Student: The target is a bacterial thiol reductase thioredoxin: MFQDFDPHRPEPARESVDAMKGPAVLEFGANWCPICQGAQPLIKAALDKHPEIEHIKVEDGKGKPLGRSYKVKLWPTLIFLKDGQEVARLVRPDNGGAIAKALAEL
The starting binder is a nanobody, numbered sequentially: QVQLVESGGGLVQAGGSLRLSCAASGITSSNIFMGWYRQAPGKERELVAGIRLSTGKTYYADSVKGRFTISRDNAKNTVYLQMNSLKPEDTAVYYCAAFDVDDQRDAYWGQGTQVTVSS

The two are predicted to dock like this:
């Protein structure tokens, strides 16, 4: 599901993310980020083919602990989770093949 | 310590032009994005135009393509937004912003300059 980052929604606690079951993707970024904006059609196209995979968009930035706990520094960053465990990540993805491959391996 | 100072806002009739300037000081990174964002009452802040200072690569919102031009003067650490064919819907507070392309956790914002386009 393609959604904007919501600066007013509290980010999930790392413990809650670690306890999740099934396949998921965390996407870290911000609405104001031009690199994030440029990547959105690519990310949406890939994830639309996998409605079973939960897509969680998290605004990152100063004072936001979830992105820090994953050591996110660049946006957008996709963290691929299986049962709450990171199995892959893509930083500033620029091709749909890489995203599709990571999604297929969840 | 990065400081951004905007100038050039004001009141202009529809169809007119304005030129915004943003002077930066305290930049320590070699890979800085600078851009102009705007916020109208009741709306979210949106990117209008941006430029990577190191490469000159530009970015424009669809709503301003063909009307607005961003440019840089590296000698003065300044970016400019030339706004032509202004419309009432361009009315907003325009903010200059900068961030390190290699570490996006912090962004720097100016205080904003009002642009009002009357019909």
């Amino acid at each position: 599901m393609f959604q904007d980052f919501d600066p007013h929604r509290p980010e999930p606690a790392r413990e809650s993310v670690d306890a999740m079951k099934g396949p998921a993707v965390l996407e870290f970024g911000a609405n104001w980020c031009p690199i994030c904006q440029g990547a959105q059609p690519l990310i949406k196209a890939a994830l639309d083919k996998h409605p079973e995979i939960e897509h969680i968009k998290v605004e990152d930035g100063k004072g936001k602990p979830l992105g820090r706990s994953y050591k996110v520094k660049l946006w957008p960053t996709l963290i691929f989770l299986k049962d709450g465990q990171e199995v892959a990540r893509l930083v500033r993805p620029d091709n749909g093949g890489a995203i599709a491959k990571a999604l297929a391996e969840l | 310590q990065v400081q951004l100072v905007e100038s050039g806002g004001g009141l202009v009739q529809a169809g007119g032009s304005l030129r915004l300037s943003c002077a930066a000081s305290g930049i320590t990174s070699s890979n800085i994005f600078m851009g102009w964002y705007r916020q109208a009452p009741g709306k979210e802040r949106e990117l209008v135009a941006g430029i990577r200072l190191s490469t000159g690569k530009t970015y424009y919102a669809d709503s301003v393509k063909g009307r607005f031009t961003i440019s840089r003067d590296n000698a003065k650490n300044t970016v400019y937004l030339q706004m032509n064919s202004l419309k009432p819907e361009d009315t907003a507070v325009y903010y200059c912003a900068a961030f390190d392309v290699d570490d996006q956790r912090d962004a720097y914002w100016g205080q904003g300059t009002q642009v009002t386009v009357s019909s």
Where do they meet?

Tutor: The target site includes loop residues Trp32, Cys33, Asp60 to Lys62, Val72 to Trp75 and Arg92, plus helical Pro34, Ile35, Gln37 and Arg68. The nanobody engages it through its CDR loops, especially CDR3, and framework residues Tyr37, Leu47 and Trp109. All structures and binding effects here are inferred by computation, not observed.

Student: Is the effect of R52F in CDR2 on affinity positive, negative or null?

Tutor: Positive, as predicted, so it is kept. Arginine only grazes target Ile35, whereas phenylalanine rests against it. A nonpolar ring probably suits that hydrocarbon side chain better.

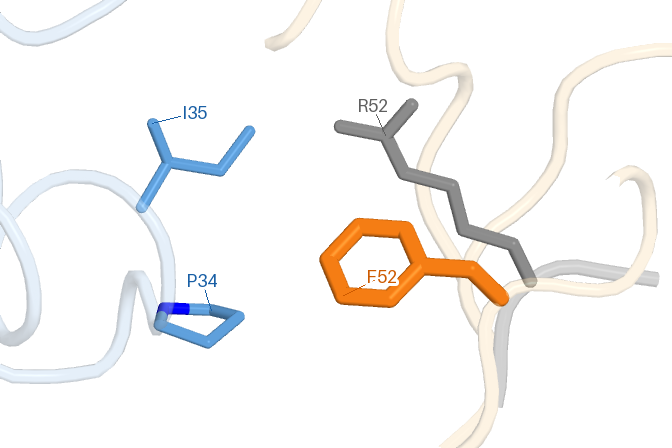
R52F near target Pro34 and Ile35, with the old side chain gray, the new one orange and target residues blue. Dashes in these pictures mark polar contacts in a single prediction; the text follows the consensus of the predictions, so the two can differ.

Student: Against the best design so far, is binding worse or better with F99R and D103S in CDR3?

Tutor: Far worse in the prediction. Phe99 lies against target Trp32 and Pro34, while Asp103 skims target Lys73 and Leu74. The mutant cannot be placed reliably. A charge on that nonpolar patch is a plausible cause, though neither substitution is isolated.

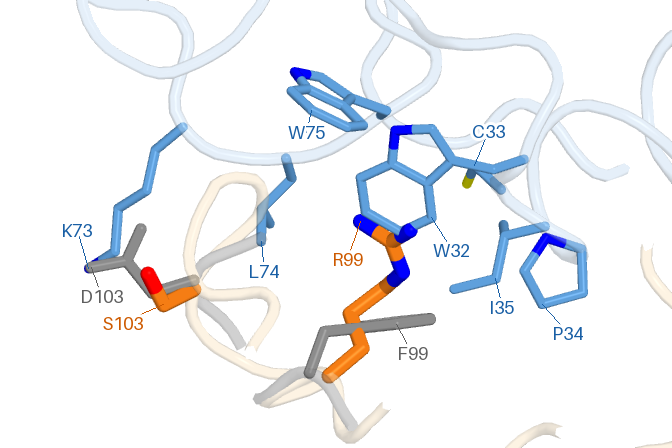
F99R and D103S, overlaid on the earlier pose, near target Trp32, Pro34, Lys73 and Leu74.

Student: Does the mutant with F99D and R105S in CDR3 bind more tightly or more loosely?

Tutor: Much more loosely, the model suggests, again with no dependable placement. Arg105 touches target Lys73 and sits near the like charge of target Arg68. Serine would remove that repulsion, but the pair also trades the ring at 99 for a charge.

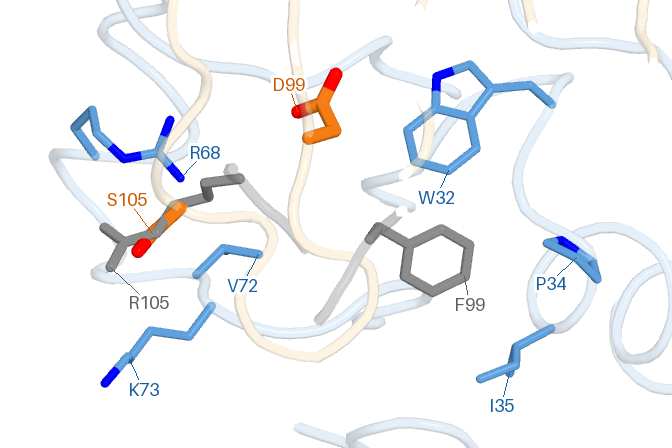
F99D and R105S near target Trp32, Pro34, Arg68 and Lys73.

Student: True or false: Y59F in CDR2 with V101I in CDR3 would favor binding.

Tutor: False; predicted binding weakens. Phenylalanine loses Tyr59's hydrogen bond to target Gln37, while isoleucine keeps Val101's backbone bond to target Arg92. Either the missing hydroxyl or the added bulk could be responsible.

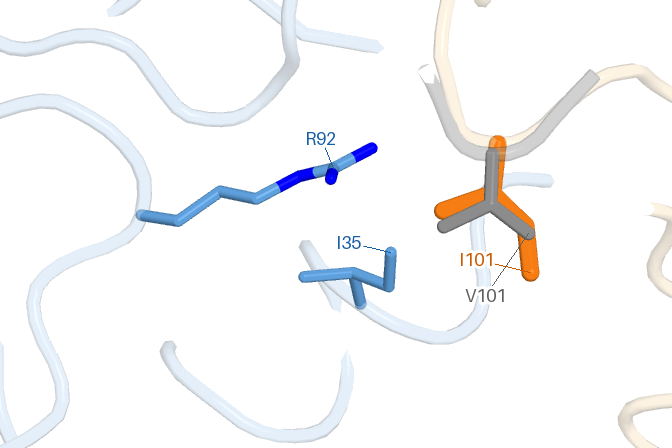
V101I near target Ile35 and Arg92.

Student: What effect does F52L have on affinity?

Tutor: A strongly negative predicted one. Phe52 leans on target Ile35, and with leucine the complex becomes uncertain. Being nonpolar seems insufficient here; reach or shape may matter.

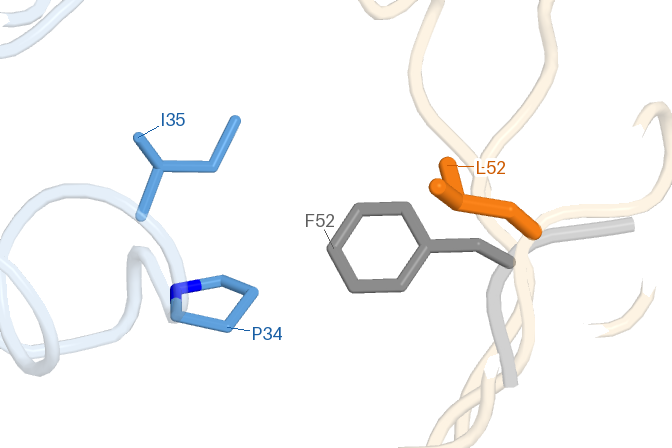
F52L near target Pro34 and Ile35.

Student: Is binding worse or better with Y59S in CDR2 and A107Y in CDR3?

Tutor: Far better by prediction, and both are carried forward. Ala107 meets only target Trp32. Tyrosine also reaches target Gly61, Lys62 and Trp75, hydrogen bonding with Lys62 through backbone atoms. Serine gives up the bond to target Gln37. Binder Phe99 gains target Ile35, while binder Leu47 leaves target Pro34. The ring's wider coverage is the likelier benefit, although the substitutions arrive together.

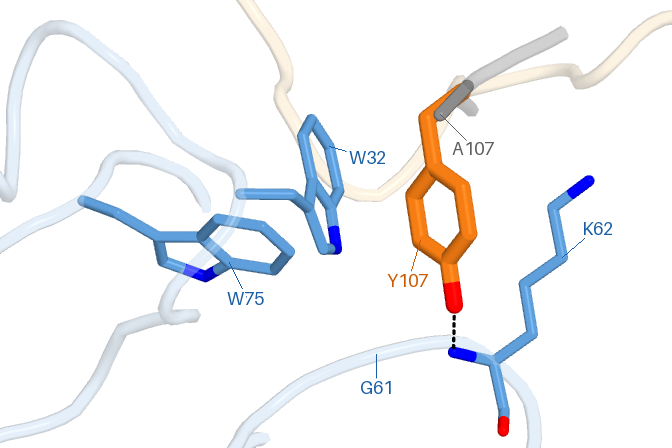
A107Y among target Trp32, Gly61, Lys62 and Trp75.

Student: Do Q104I and Y107P in CDR3 tighten or loosen binding?

Tutor: They are expected to loosen it greatly. Gln104 hydrogen bonds to target Arg92 and the backbones of Lys73 and Trp75. Isoleucine exchanges those bonds for nonpolar contact with target Trp32, Cys33, Leu74 and Trp75. Proline, lacking both an aromatic ring and a backbone NH, retains only target Trp32.

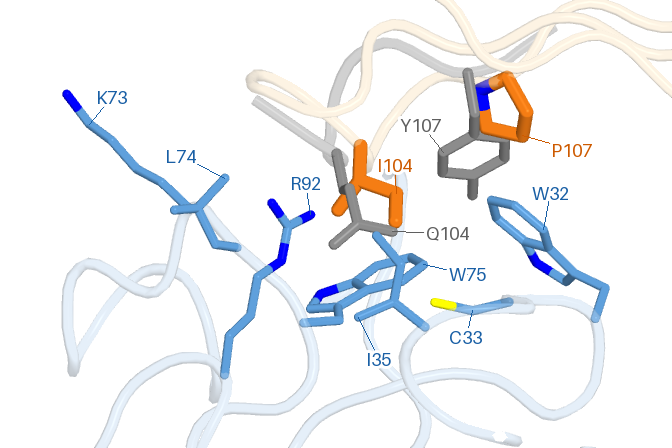
Q104I and Y107P near target Trp32, Cys33, Lys73, Leu74, Trp75 and Arg92.

Student: True or false: F33L in CDR1 with D102N in CDR3 would favor binding.

Tutor: False; modelled binding is far weaker. Leucine still meets target Pro34, and asparagine, like aspartate, only brushes target Lys73 and Leu74. Binder Phe99 loses target Ile35, but binder Leu47 gains target Pro34 and Gln37. The contacts hardly explain so large a drop.

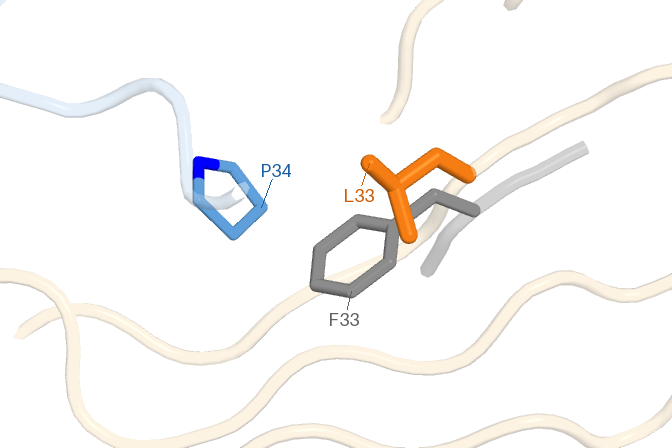
F33L beside target Pro34.

Student: Is D103Q alone positive, negative or null?

Tutor: Negative, by prediction. Asp103 lies against target Lys73, which glutamine merely skims. Binder Arg105 gains contacts with target Gly61 and Val72, but losing a negative charge beside lysine may outweigh them.

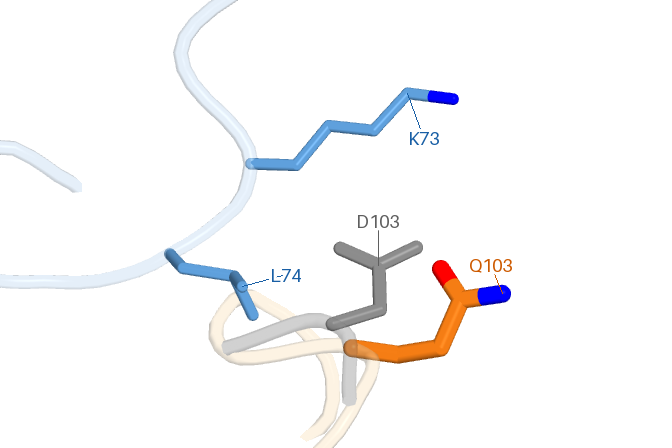
D103Q near target Lys73 and Leu74.

Student: Is binding worse or better with D102V and D103E?

Tutor: Predicted to be far worse, with no trustworthy arrangement of the complex. Both aspartates sit by target Lys73, Asp102 only loosely. Glutamate preserves the charge at 103, so its length or the loss of Asp102 may be the trouble.

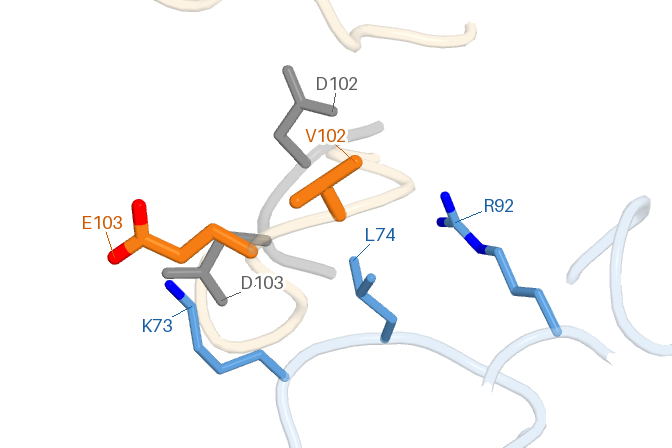
D102V and D103E, overlaid on the earlier pose, near target Lys73, Leu74 and Arg92.

Student: Does the mutant with F33H and R105Y hold more tightly or more loosely?

Tutor: More tightly in the model, making it the best design so far. Histidine keeps the contact with target Pro34, which binder Leu47 regains. Arg105 puts a positive charge near target Lys73. Tyrosine instead nestles among target Asp60, Gly61, Arg68, Val72, Lys73 and Trp75, hydrogen bonding to Asp60 and the Val72 backbone. A neutral ring with a polar tip plausibly suits this pocket, though histidine may contribute too.

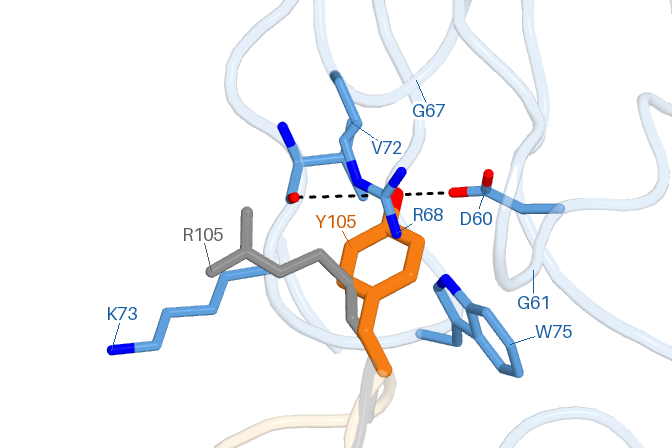
R105Y among target Asp60, Gly61, Arg68, Val72, Lys73 and Trp75.

Student: True or false: H33M with Y107W would favor binding.

Tutor: False; computed binding falls sharply. Methionine still touches target Pro34. Tryptophan keeps target Trp32 but loses tyrosine's hold on Gly61, Lys62 and Trp75, perhaps because it is too bulky.

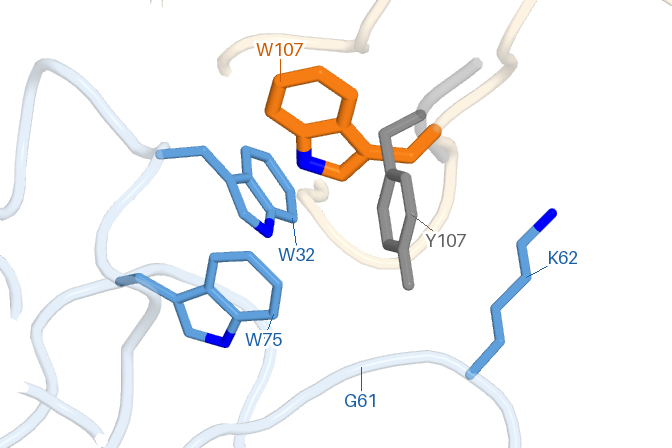
Y107W near target Trp32, Gly61, Lys62 and Trp75.

Student: What is the effect of D102F with Q104A?

Tutor: Negative, the prediction says. Phe102 stays as peripheral as aspartate. Alanine keeps the backbone bond to target Lys73 and contact with Leu74 and Trp75, but cannot make glutamine's bonds to Trp75 and Arg92. Binder Tyr105 also loses its packing against target Val72 and Lys73.

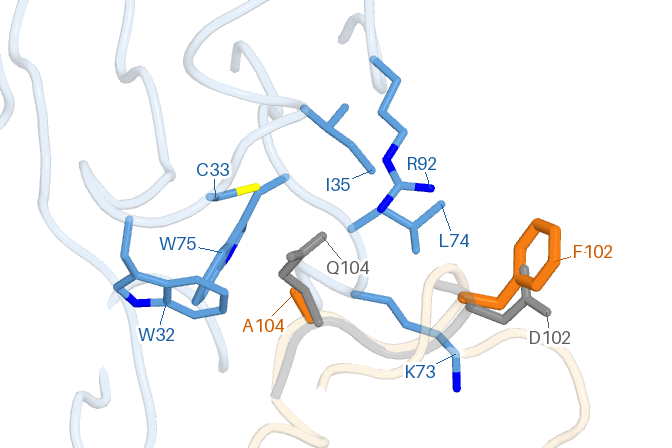
D102F and Q104A near target Lys73, Leu74, Trp75 and Arg92.

Student: Is binding worse or better with F52Y and Q104M?

Tutor: Better, as modelled, and both are retained. Tyr52 touches target Ile35 more lightly than phenylalanine. Methionine gives up glutamine's side-chain bonds but adds target Trp32 and Cys33 to its contacts with Leu74 and Trp75, preserving the backbone bond to Lys73. A flexible nonpolar chain may fill this space well, though its contribution is not isolated.

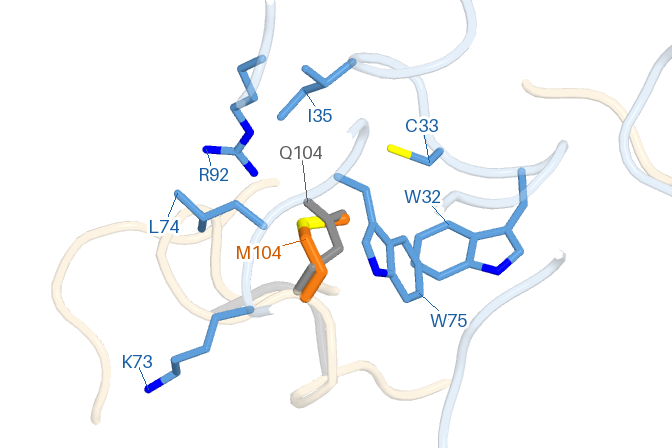
Q104M among target Trp32, Cys33, Lys73, Leu74 and Trp75.

Student: Does Y105F tighten or loosen binding?

Tutor: It greatly loosens predicted binding. Without the hydroxyl, the bond to target Asp60 disappears. The ring meets target Gly61, Lys62 and Arg68 but leaves Val72, Lys73 and Trp75, suggesting that the hydroxyl anchors it.

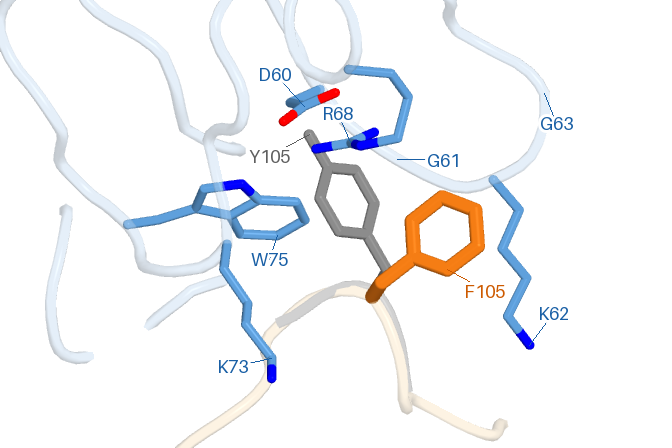
Y105F near target Asp60, Gly61, Lys62, Arg68, Lys73 and Trp75.

Student: True or false: Y107S would favor binding.

Tutor: False; it is expected to disfavor binding. Serine keeps target Trp32 and a backbone bond to Lys62 but loses the ring's broader packing, and binder Tyr105 slips off target Trp75. This lone substitution supports a role for the tyrosine side chain itself.

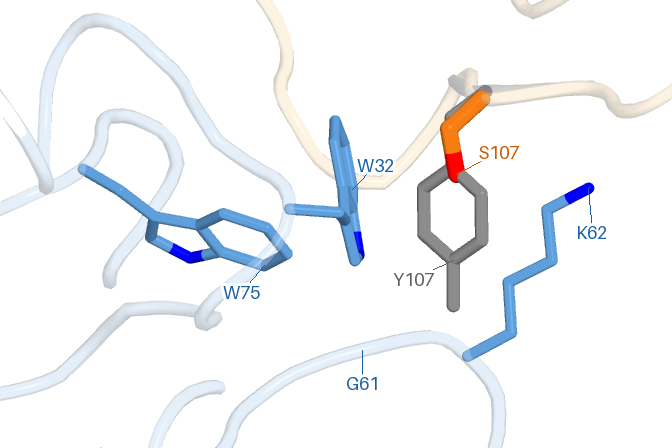
Y107S near target Trp32, Gly61, Lys62 and Trp75.

Student: Is the effect of M104I with Y107P positive, negative or null?

Tutor: Strongly negative in the prediction. Isoleucine loses target Leu74 and the backbone bond to Lys73, while proline again keeps only target Trp32. New bonds elsewhere, including a salt bridge from binder Asp106 to target Lys62, apparently cannot compensate.

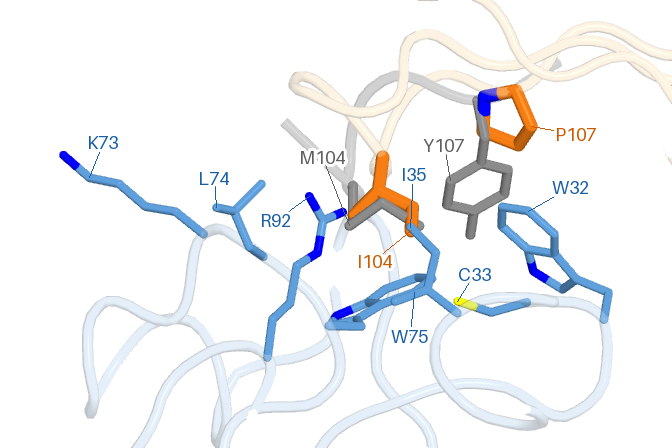
M104I and Y107P near target Trp32, Cys33, Lys73, Leu74 and Trp75.

Student: Which design is best overall?

Tutor: The one carrying F33H, R52Y, Y59S, Q104M, R105Y and A107Y. It has a confidently modelled interface and is predicted to bind far better than the start.
Its sequence is: QVQLVESGGGLVQAGGSLRLSCAASGITSSNIHMGWYRQAPGKERELVAGIYLSTGKTSYADSVKGRFTISRDNAKNTVYLQMNSLKPEDTAVYYCAAFDVDDMYDYYWGQGTQVTVSS

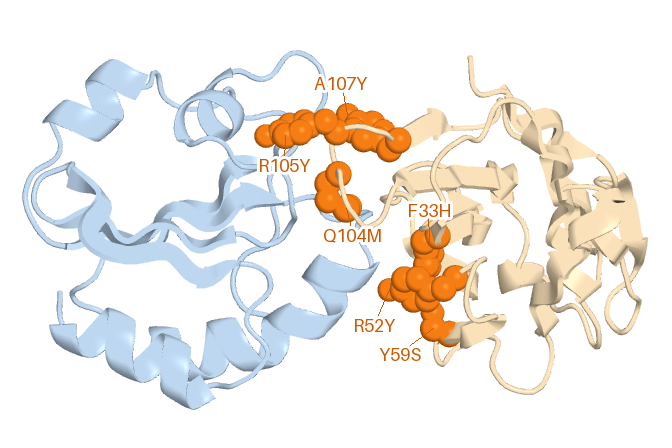
The final complex, with the target pale blue, the binder pale orange and side chains that differ from the start as orange spheres.

Student: What does this target want from a binder?

Tutor: The predictions favor a CDR3 that covers target Trp32 and Trp75 while hydrogen bonding to the nearby loops. The clearest preferences are binder Tyr105, with its hydroxyl for target Asp60, Tyr107 beside target Lys62, and Asp103 beside target Lys73. Methionine appears to suit 104, keeping the backbone bond to Lys73, and Val101 supplies another to target Arg92. Binder Phe99, supported by His33 and framework Tyr37, Leu47 and Trp109, covers the patch from target Trp32 to Ile35. An aromatic ring is favored at 52.

The predictions argue against leucine at 52, glutamine at 103, phenylalanine at 105 and serine at 107. With less certainty, because these come in pairs, they also disfavor a charge at 99, leucine or methionine at 33, replacing Asp102, isoleucine or alanine at 104, and proline or tryptophan at 107.